The binder covers a mostly helical surface near the C-terminus of an acylneuraminate cytidylyltransferase family protein from Rhodospirillales, where nonpolar side chains lie between charged ones. All structures and outcomes here are computed, and nothing comes from a binding measurement.

Target: MIGKEKVLAIIPARGGSKGVPRKNVRIVGGKPLIAWTVASALAAKTVDRTILSSDDPEIMTAAQDWGCEIPFTRPPNLATDTASMLDVVHHAVENCGGGFEWVVLLQPTSPLRSPDDIDATIYACVQANAPAAVTVTPSDKSPFWMYFRGESGLMKPVLDDPRTLSYRRQDLPSAYALNGAVYVARRDWLKGRSSFVSPETICHIMPRDRSIDIDTEFDLSMLEAYLSVRKNAAV

Starting design, a three-helix minibinder of 81 residues: MDPDDTSPEAQEERAAQTERFKAAAAVLARILYEFETHPGEPPPISPEEARILDDFFAEVGPEQYGNFAKIILEMLRRLQQ

The two are predicted to dock like this:
Amino acid sequence: MIGKEKVLAIIPARGGSKGVPRKNVRIVGGKPLIAWTVASALAAKTVDRTILSSDDPEIMTAAQDWGCEIPFTRPPNLATDTASMLDVVHHAVENCGGGFEWVVLLQPTSPLRSPDDIDATIYACVQANAPAAVTVTPSDKSPFWMYFRGESGLMKPVLDDPRTLSYRRQDLPSAYALNGAVYVARRDWLKGRSSFVSPETICHIMPRDRSIDIDTEFDLSMLEAYLSVRKNAAV
Amino acid sequence: MDPDDTSPEAQEERAAQTERFKAAAAVLARILYEFETHPGEPPPISPEEARILDDFFAEVGPEQYGNFAKIILEMLRRLQQ
């Protein structure tokens, strides 16, 4: 809750993952991948209700075991490889019984996003009087040094800007990349939109070690290795 | 390896990869911690530790190696606050 306004968190998790079979129920750090996101959402101080959008009974069971509410089963047409994430969000908002002014999208592929990251993103949005906020992490690659590769191997700068000719990184503005960990928007502002990102959207910066994203078996192995080190370092 | 392969051999390889990554992570964490707490004094690296890091670098390549080292370093710096 923020003042008098209520916050709905939506966790989207379909059964048909690519790159990692059964991704959302794979055990990492002693619990299913989705359980990391369920736990952070339930511990966030600003979140009033946390719901799952899934088509998969095993994912639903795992999320329920960790305290997540499941008000519906995701329709099959929203569980395809081509389904829009915003259509999934709009369906969830329309089918959970209402009563919320804020929508938060929490992807299970960002398992190390914390409850404080959720709260800080929502607080930053409210403090800026912005209709939406998203999390970002520092980028090691400057967009001024990025190029599209053309037909003959010729390169075209990503930015049409004379700073693309700079040879010194310190002469370029800092860049940030969407990390996919937290998306926040007012419900009324999000209605009919296809993205949380707009000219009105602000960002909240997350550190790299909480911005790990799970797409491949390699990512799971790296996450296990990171968690092992983090556990030992806390001693 | 095919990510959909559920054979015992593929599962053993995935488990082995995880254990190699844990060993490399532990070496990186020790080196980075000692460097952060004793700047200008490069920590000693045993022949076994050097081999673990060389094998890890060869397996993941320079970009992933550097990214993982940065992730560990940021975590260590936060624990020192």

Mutations are always in the binder, and residues numbered above 81 belong to the target. Each round is compared with the current lead, initially the starting design.

Problem: Asn67, in helix 3, has no steady target contact. Which way does predicted affinity move with lysine in its place?

Solution: Upward, and this becomes the current lead. Lys67 only grazes Asp140, while Lys70 stops packing against that residue but keeps its salt bridge. Extra positive charge near the carboxylate may help.

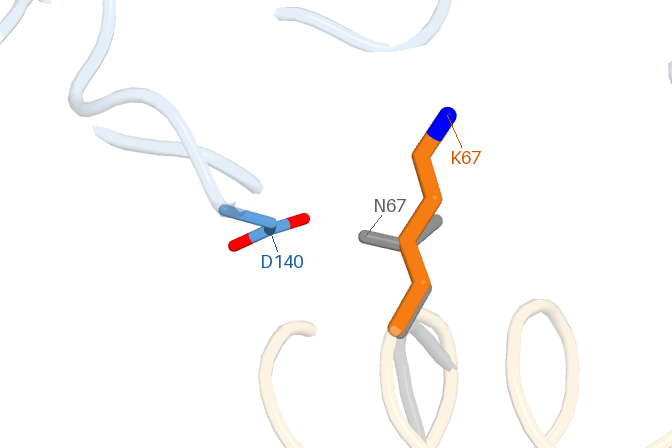
Lysine in place of Asn67 near Asp140, with the old side chain gray, the new one orange and target residues blue. Each close-up shows one of several predicted models, with close polar atoms joined by dashes; the text goes by what most predictions agree on, which may be fewer bonds.

Problem: Lys70 pairs with Asp140, and Met75, also in helix 3, lies against Asp209, Tyr226, Val229 and Arg230. Keep, cut or indifferent: tyrosine in place of Lys70 with lysine in place of Met75?

Solution: Cut; predicted binding worsens greatly. The binder shifts position, Tyr70 just brushes Lys141, and Lys75 finds no steady partner. Losing either the salt bridge or the nonpolar packing could be responsible.

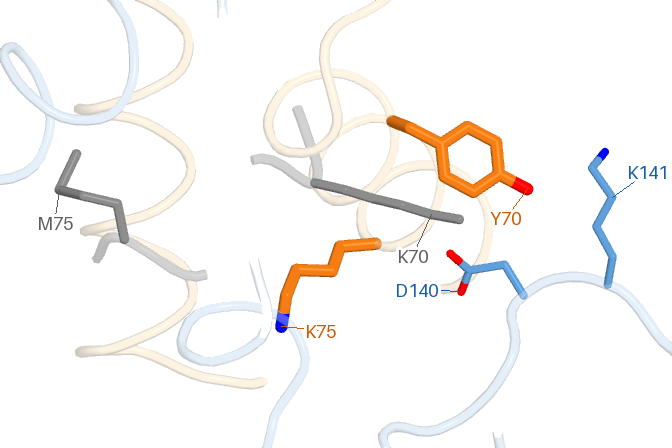
Tyr70 and Lys75 with Asp140 and Lys141, the old binder overlaid on the new pose.

Problem: Thr18, in helix 1, hydrogen-bonds to Ser221 and touches Glu224; Gln64, in helix 3, rests on Phe218. True or false: serine in place of Thr18 with methionine in place of Gln64 weakens predicted binding.

Solution: True. Ser18 hardly reaches either partner, Met64 moves to Met222, and binder Phe68 loses Tyr226. Threonine's methyl group may help seat its hydroxyl, though either mutation could be the cause.

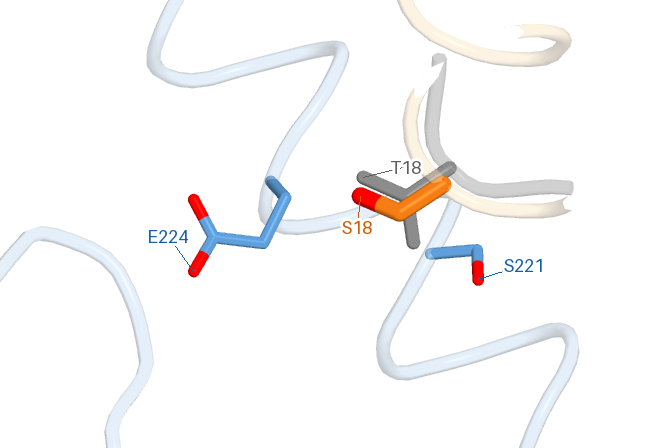
Serine in place of Thr18, beside Ser221 and Glu224.

Problem: Lys22, in helix 1, lies along Glu224, Ala225 and Ser228; Lys70 pairs with Asp140; Ile71 nestles among Arg208, Asp209, Ile212 and Tyr226. With methionine in place of Lys22, glutamine in place of Lys70 and arginine in place of Ile71, is the variant predicted to bind more tightly?

Solution: No, much less tightly. Met22 loses Glu224, Gln70 gives up the salt bridge, and Arg71 retains only Asp209 and Ile212. Removing two lysines from beside acidic residues and crowding a charge into isoleucine's site may both hurt.

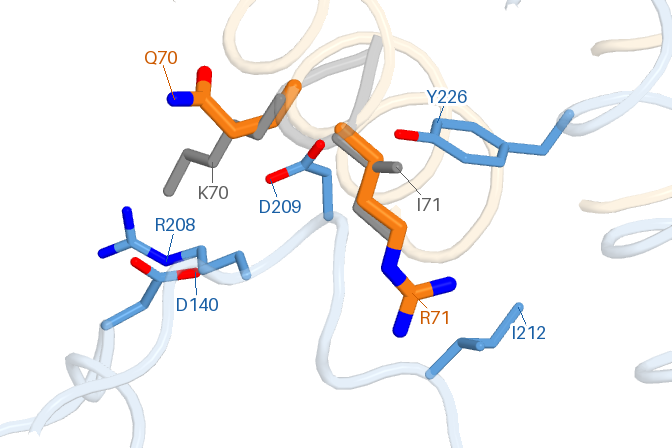
Gln70 and Arg71 with Asp140, Arg208, Asp209, Ile212 and Tyr226.

Problem: In helix 1, Arg14 pairs with Glu217 and Ala29 touches Val229; Ile71 sits against Tyr226 and its neighbors. Would glutamate in place of Arg14, arginine in place of Ala29 and leucine in place of Ile71 tighten or loosen the predicted grip?

Solution: Loosen it sharply, leaving no reliable placement for the binder. Glu14 might repel Glu217, and Arg29 might crowd Val229, but these are guesses.

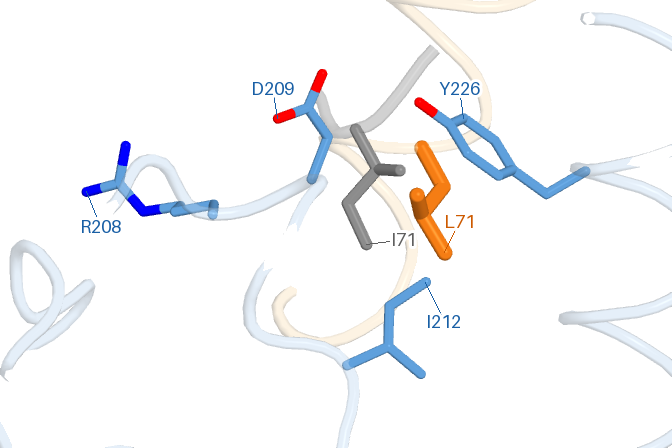
Leucine in place of Ile71, with Arg208, Asp209, Ile212 and Tyr226.

Problem: Gln64 rests on Phe218, Ile71 fills its four-residue niche, and Glu74, further along helix 3, grips Arg208 by a salt bridge and a backbone hydrogen bond. Where does predicted affinity go with methionine in place of Gln64, aspartate in place of Ile71 and tyrosine in place of Glu74?

Solution: Steeply downward. Met64 again meets Met222, Tyr74 lets go of Arg208, and Lys70 loses its salt bridge. Asp71 lies against Tyr226 and Asp209, whose like charge probably repels it.

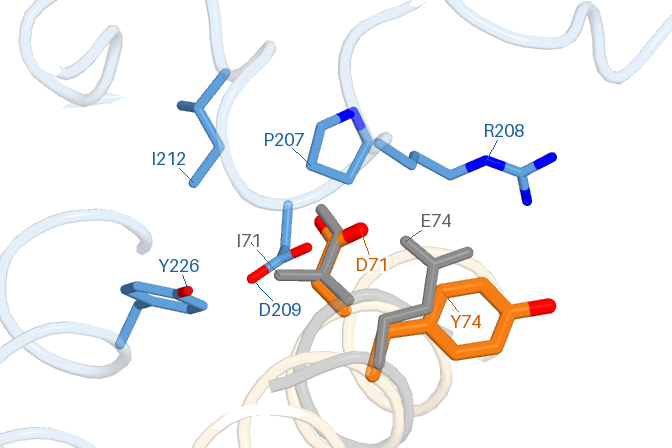
Asp71 and Tyr74 with Arg208, Asp209, Ile212 and Tyr226.

Problem: Gln17, in helix 1, hydrogen-bonds to Ser221. What is the call on methionine in its place: keep, cut or indifferent?

Solution: Indifferent; predicted binding is about flat, and the current lead stays. Met17 lies against Glu217, Phe218 and Ser221, so broader packing may offset the lost hydrogen bond.

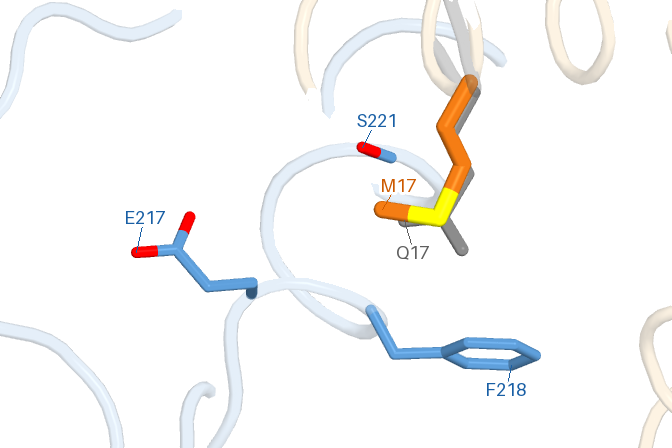
Methionine in place of Gln17, with Glu217, Phe218 and Ser221.

Problem: Asp4, in the opening loop, skims the target's Gly19 and Pro21; Lys22 lies along Glu224, Ala225 and Ser228; Ala25, in helix 1, faces Ala225. True or false: glutamate in place of Asp4, tyrosine in place of Lys22 and glutamate in place of Ala25 weaken predicted binding.

Solution: True, severely, and no trustworthy complex emerges. Two facing alanines suggest little room for a charged side chain, although the other mutations may contribute.

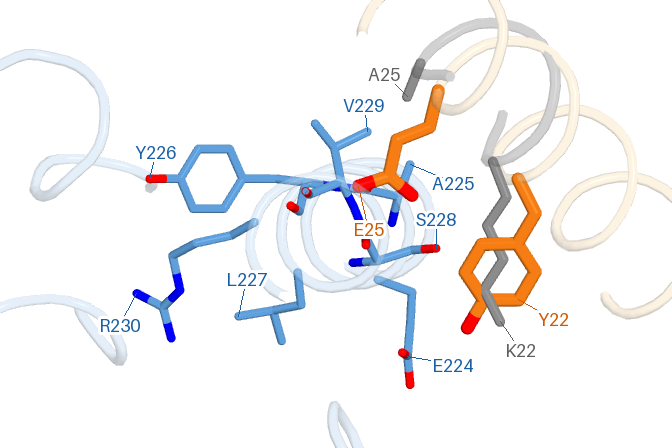
Tyr22 and Glu25 near Glu224, Ala225 and Ser228, the variant overlaid on the earlier pose.

Problem: Arg14 forms a salt bridge with Glu217, while Phe35, also in helix 1, has no steady target contact. Do tyrosine in place of Arg14 and methionine in place of Phe35 give tighter predicted binding?

Solution: Yes, and both join the current lead. Tyr14 spreads across Glu217, Leu220 and Ser221, plausibly repaying the lost salt bridge with its ring surface. Met35 stays off the target, but an indirect contribution remains possible.

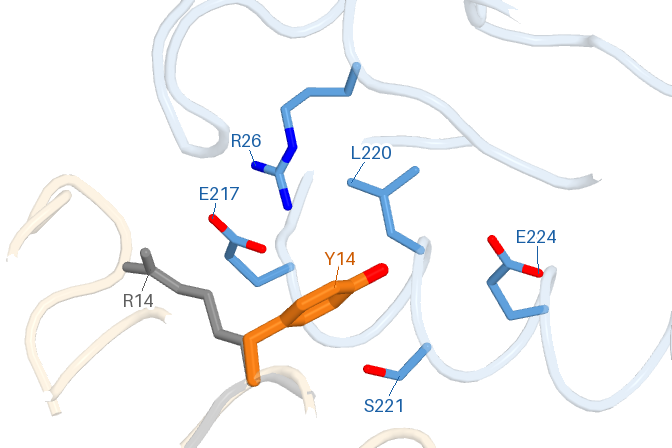
Tyrosine in place of Arg14, with Glu217, Leu220 and Ser221.

Problem: Glu74 holds both the side chain and backbone of Arg208, despite sitting near the like-charged Asp209. Would tyrosine in its place, on its own, tighten or loosen the predicted grip?

Solution: Loosen it greatly. The binder adopts a different pose, with Tyr74 against Asp140 and hydrogen-bonded to Arg169. This single mutation suggests that the hold on Arg208 anchors helix 3.

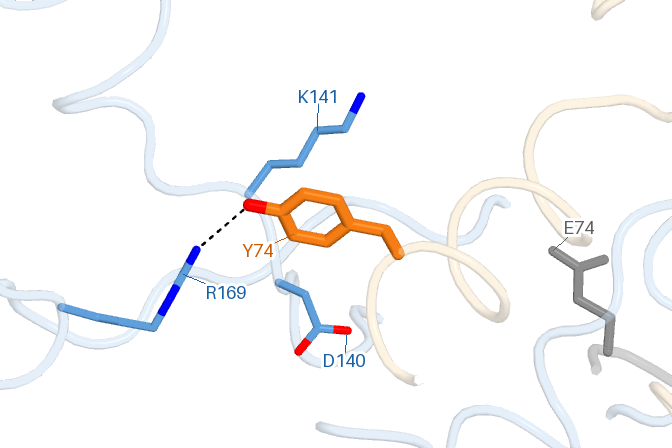
Tyrosine in place of Glu74, with Asp140, Lys141 and Arg169, the old binder overlaid on the new pose.

Problem: Gln11, in helix 1, has no steady target contact; Phe68, in helix 3, covers Met222, Ala225 and Tyr226; Lys70 pairs with Asp140 and touches Arg208. Which way does predicted affinity move with glutamate in place of Gln11, methionine in place of Phe68 and arginine in place of Lys70?

Solution: Upward, and all three are carried forward. Glu11 stays clear, Met68 keeps Met222 and Tyr226, and Arg70 preserves lysine's contacts. Binder Ile72 now reaches Tyr226 and Val229, while Phe56, Ile71 and Met75 lose some packing. Flexible methionine may let the helix settle differently, but no mutation can be credited alone.

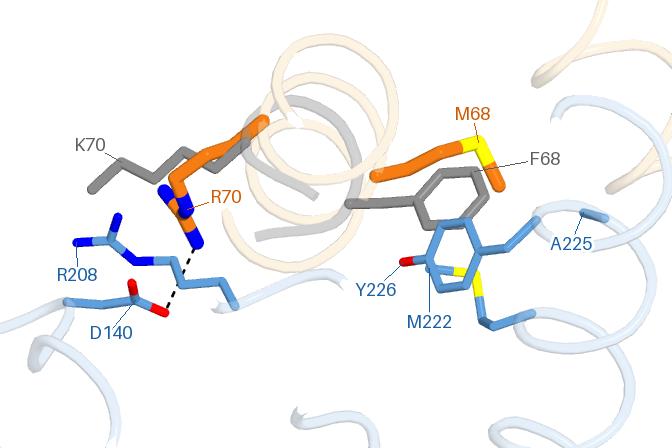
Met68 and Arg70 with Asp140, Arg208, Met222, Ala225 and Tyr226.

Problem: Ala29 touches Val229; Phe56, in helix 2, grazes Met222; Glu74 holds Arg208. Keep, cut or indifferent: valine in place of both Ala29 and Phe56, with aspartate in place of Glu74?

Solution: Cut; predicted binding worsens greatly. Val29 still meets Val229, but Val56 makes no steady contact. Asp74 keeps the salt bridge without the backbone hydrogen bond, and Arg70 no longer pairs with Asp140. Glutamate's length may matter alongside its charge.

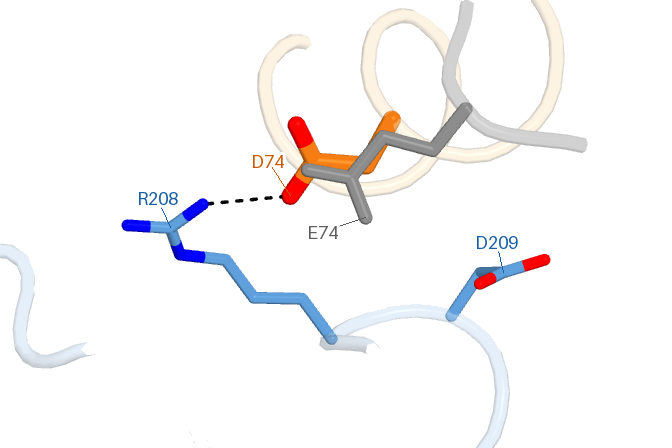
Aspartate in place of Glu74, with Arg208 and Asp209.

Problem: Gln17 hydrogen-bonds to Ser221, Ala29 touches Val229, and Ile72, in helix 3, leans on Tyr226 and Val229. True or false: leucine in place of Gln17, with valine in place of both Ala29 and Ile72, weakens predicted binding.

Solution: True, by a wide margin. Leu17 meets Phe218 and Ser221, and Val29 keeps Val229. Val72 loses its contacts, Met68 leaves Tyr226, and Glu74 loses its backbone hydrogen bond. Since methionine is tolerated at 17, the valines seem likelier causes.

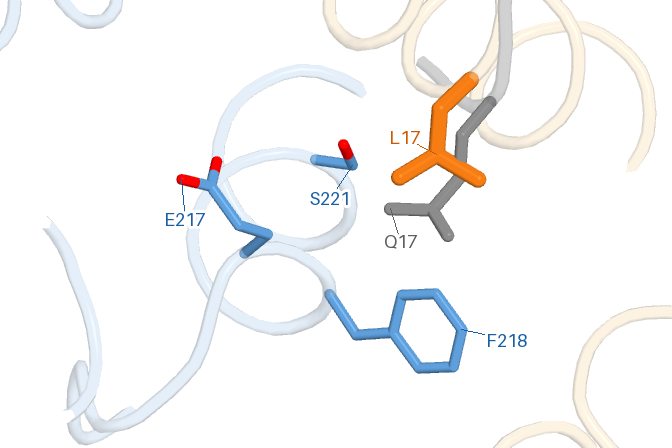
Leucine in place of Gln17, with Glu217, Phe218 and Ser221.

Problem: Met68 lies on Met222 and Tyr226, and Ile71 on Asp209 and Tyr226. Is a variant with valine in place of each predicted to bind more tightly?

Solution: No, far less tightly, and its position is uncertain. Shortening both side chains probably leaves a gap around Tyr226.

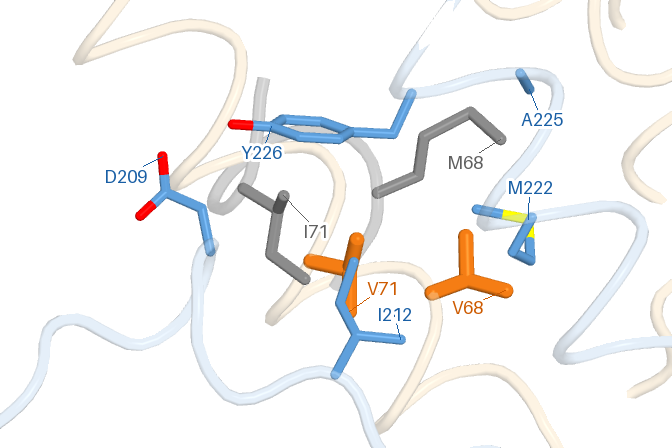
Val68 and Val71 with Asp209, Met222 and Tyr226.

Problem: Ala25 faces Ala225, and Leu76, in helix 3, just reaches Ala233. Would glutamate in place of Ala25 with glutamine in place of Leu76 tighten or loosen the predicted grip?

Solution: Loosen it severely, with no dependable pose. Both variants carrying Glu25 end this way, which points to crowding or buried charge, though neither isolates that mutation.

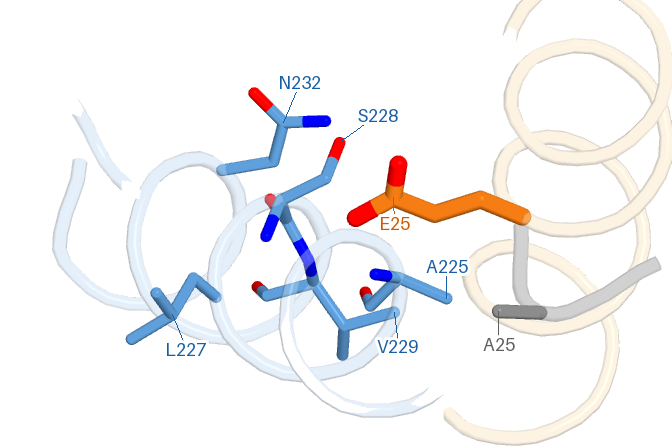
Glutamate in place of Ala25 near Ala225, Ser228 and Val229, the variant overlaid on the earlier pose.

The best design comes from round 11 and carries Glu11, Tyr14, Met35, Lys67, Met68 and Arg70. It has a confidently modelled interface and is predicted to bind far better than the starting design.

Final design: MDPDDTSPEAEEEYAAQTERFKAAAAVLARILYEMETHPGEPPPISPEEARILDDFFAEVGPEQYGKMARIILEMLRRLQQ

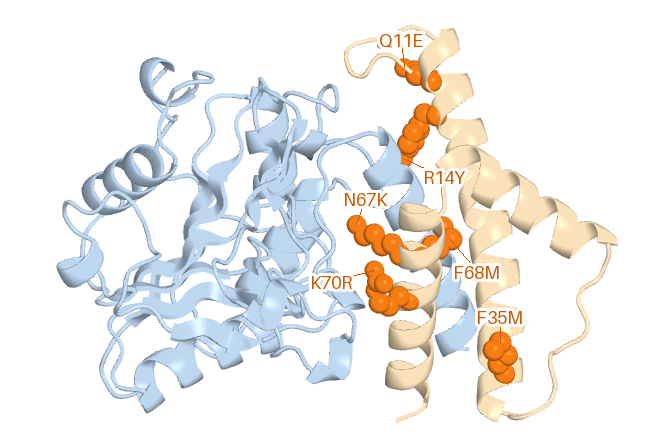
The final complex, with the target pale blue, the binder pale orange and side chains that differ from the start as orange spheres.

The predictions favor a nonpolar center, with binder Phe21, Val60, Met68, Ile71, Ile72 and Met75 covering the target's Phe218, Met222, Tyr226 and Val229. Along helix 1, they favor an aromatic ring at 14, threonine at 18 for Ser221, lysine at 22 beside Glu224, and small alanines at 25 and 29; position 17 accepts glutamine or methionine. At the edge, they favor positive side chains at 67 and 70 near Asp140, and especially glutamate at 74 for Arg208.

They argue against replacing Glu74, putting charges at 25, 71 or 75, and shrinking the side chains around Tyr226 to valine. Only the first of these warnings rests on a single mutation; the others are inferred from combinations.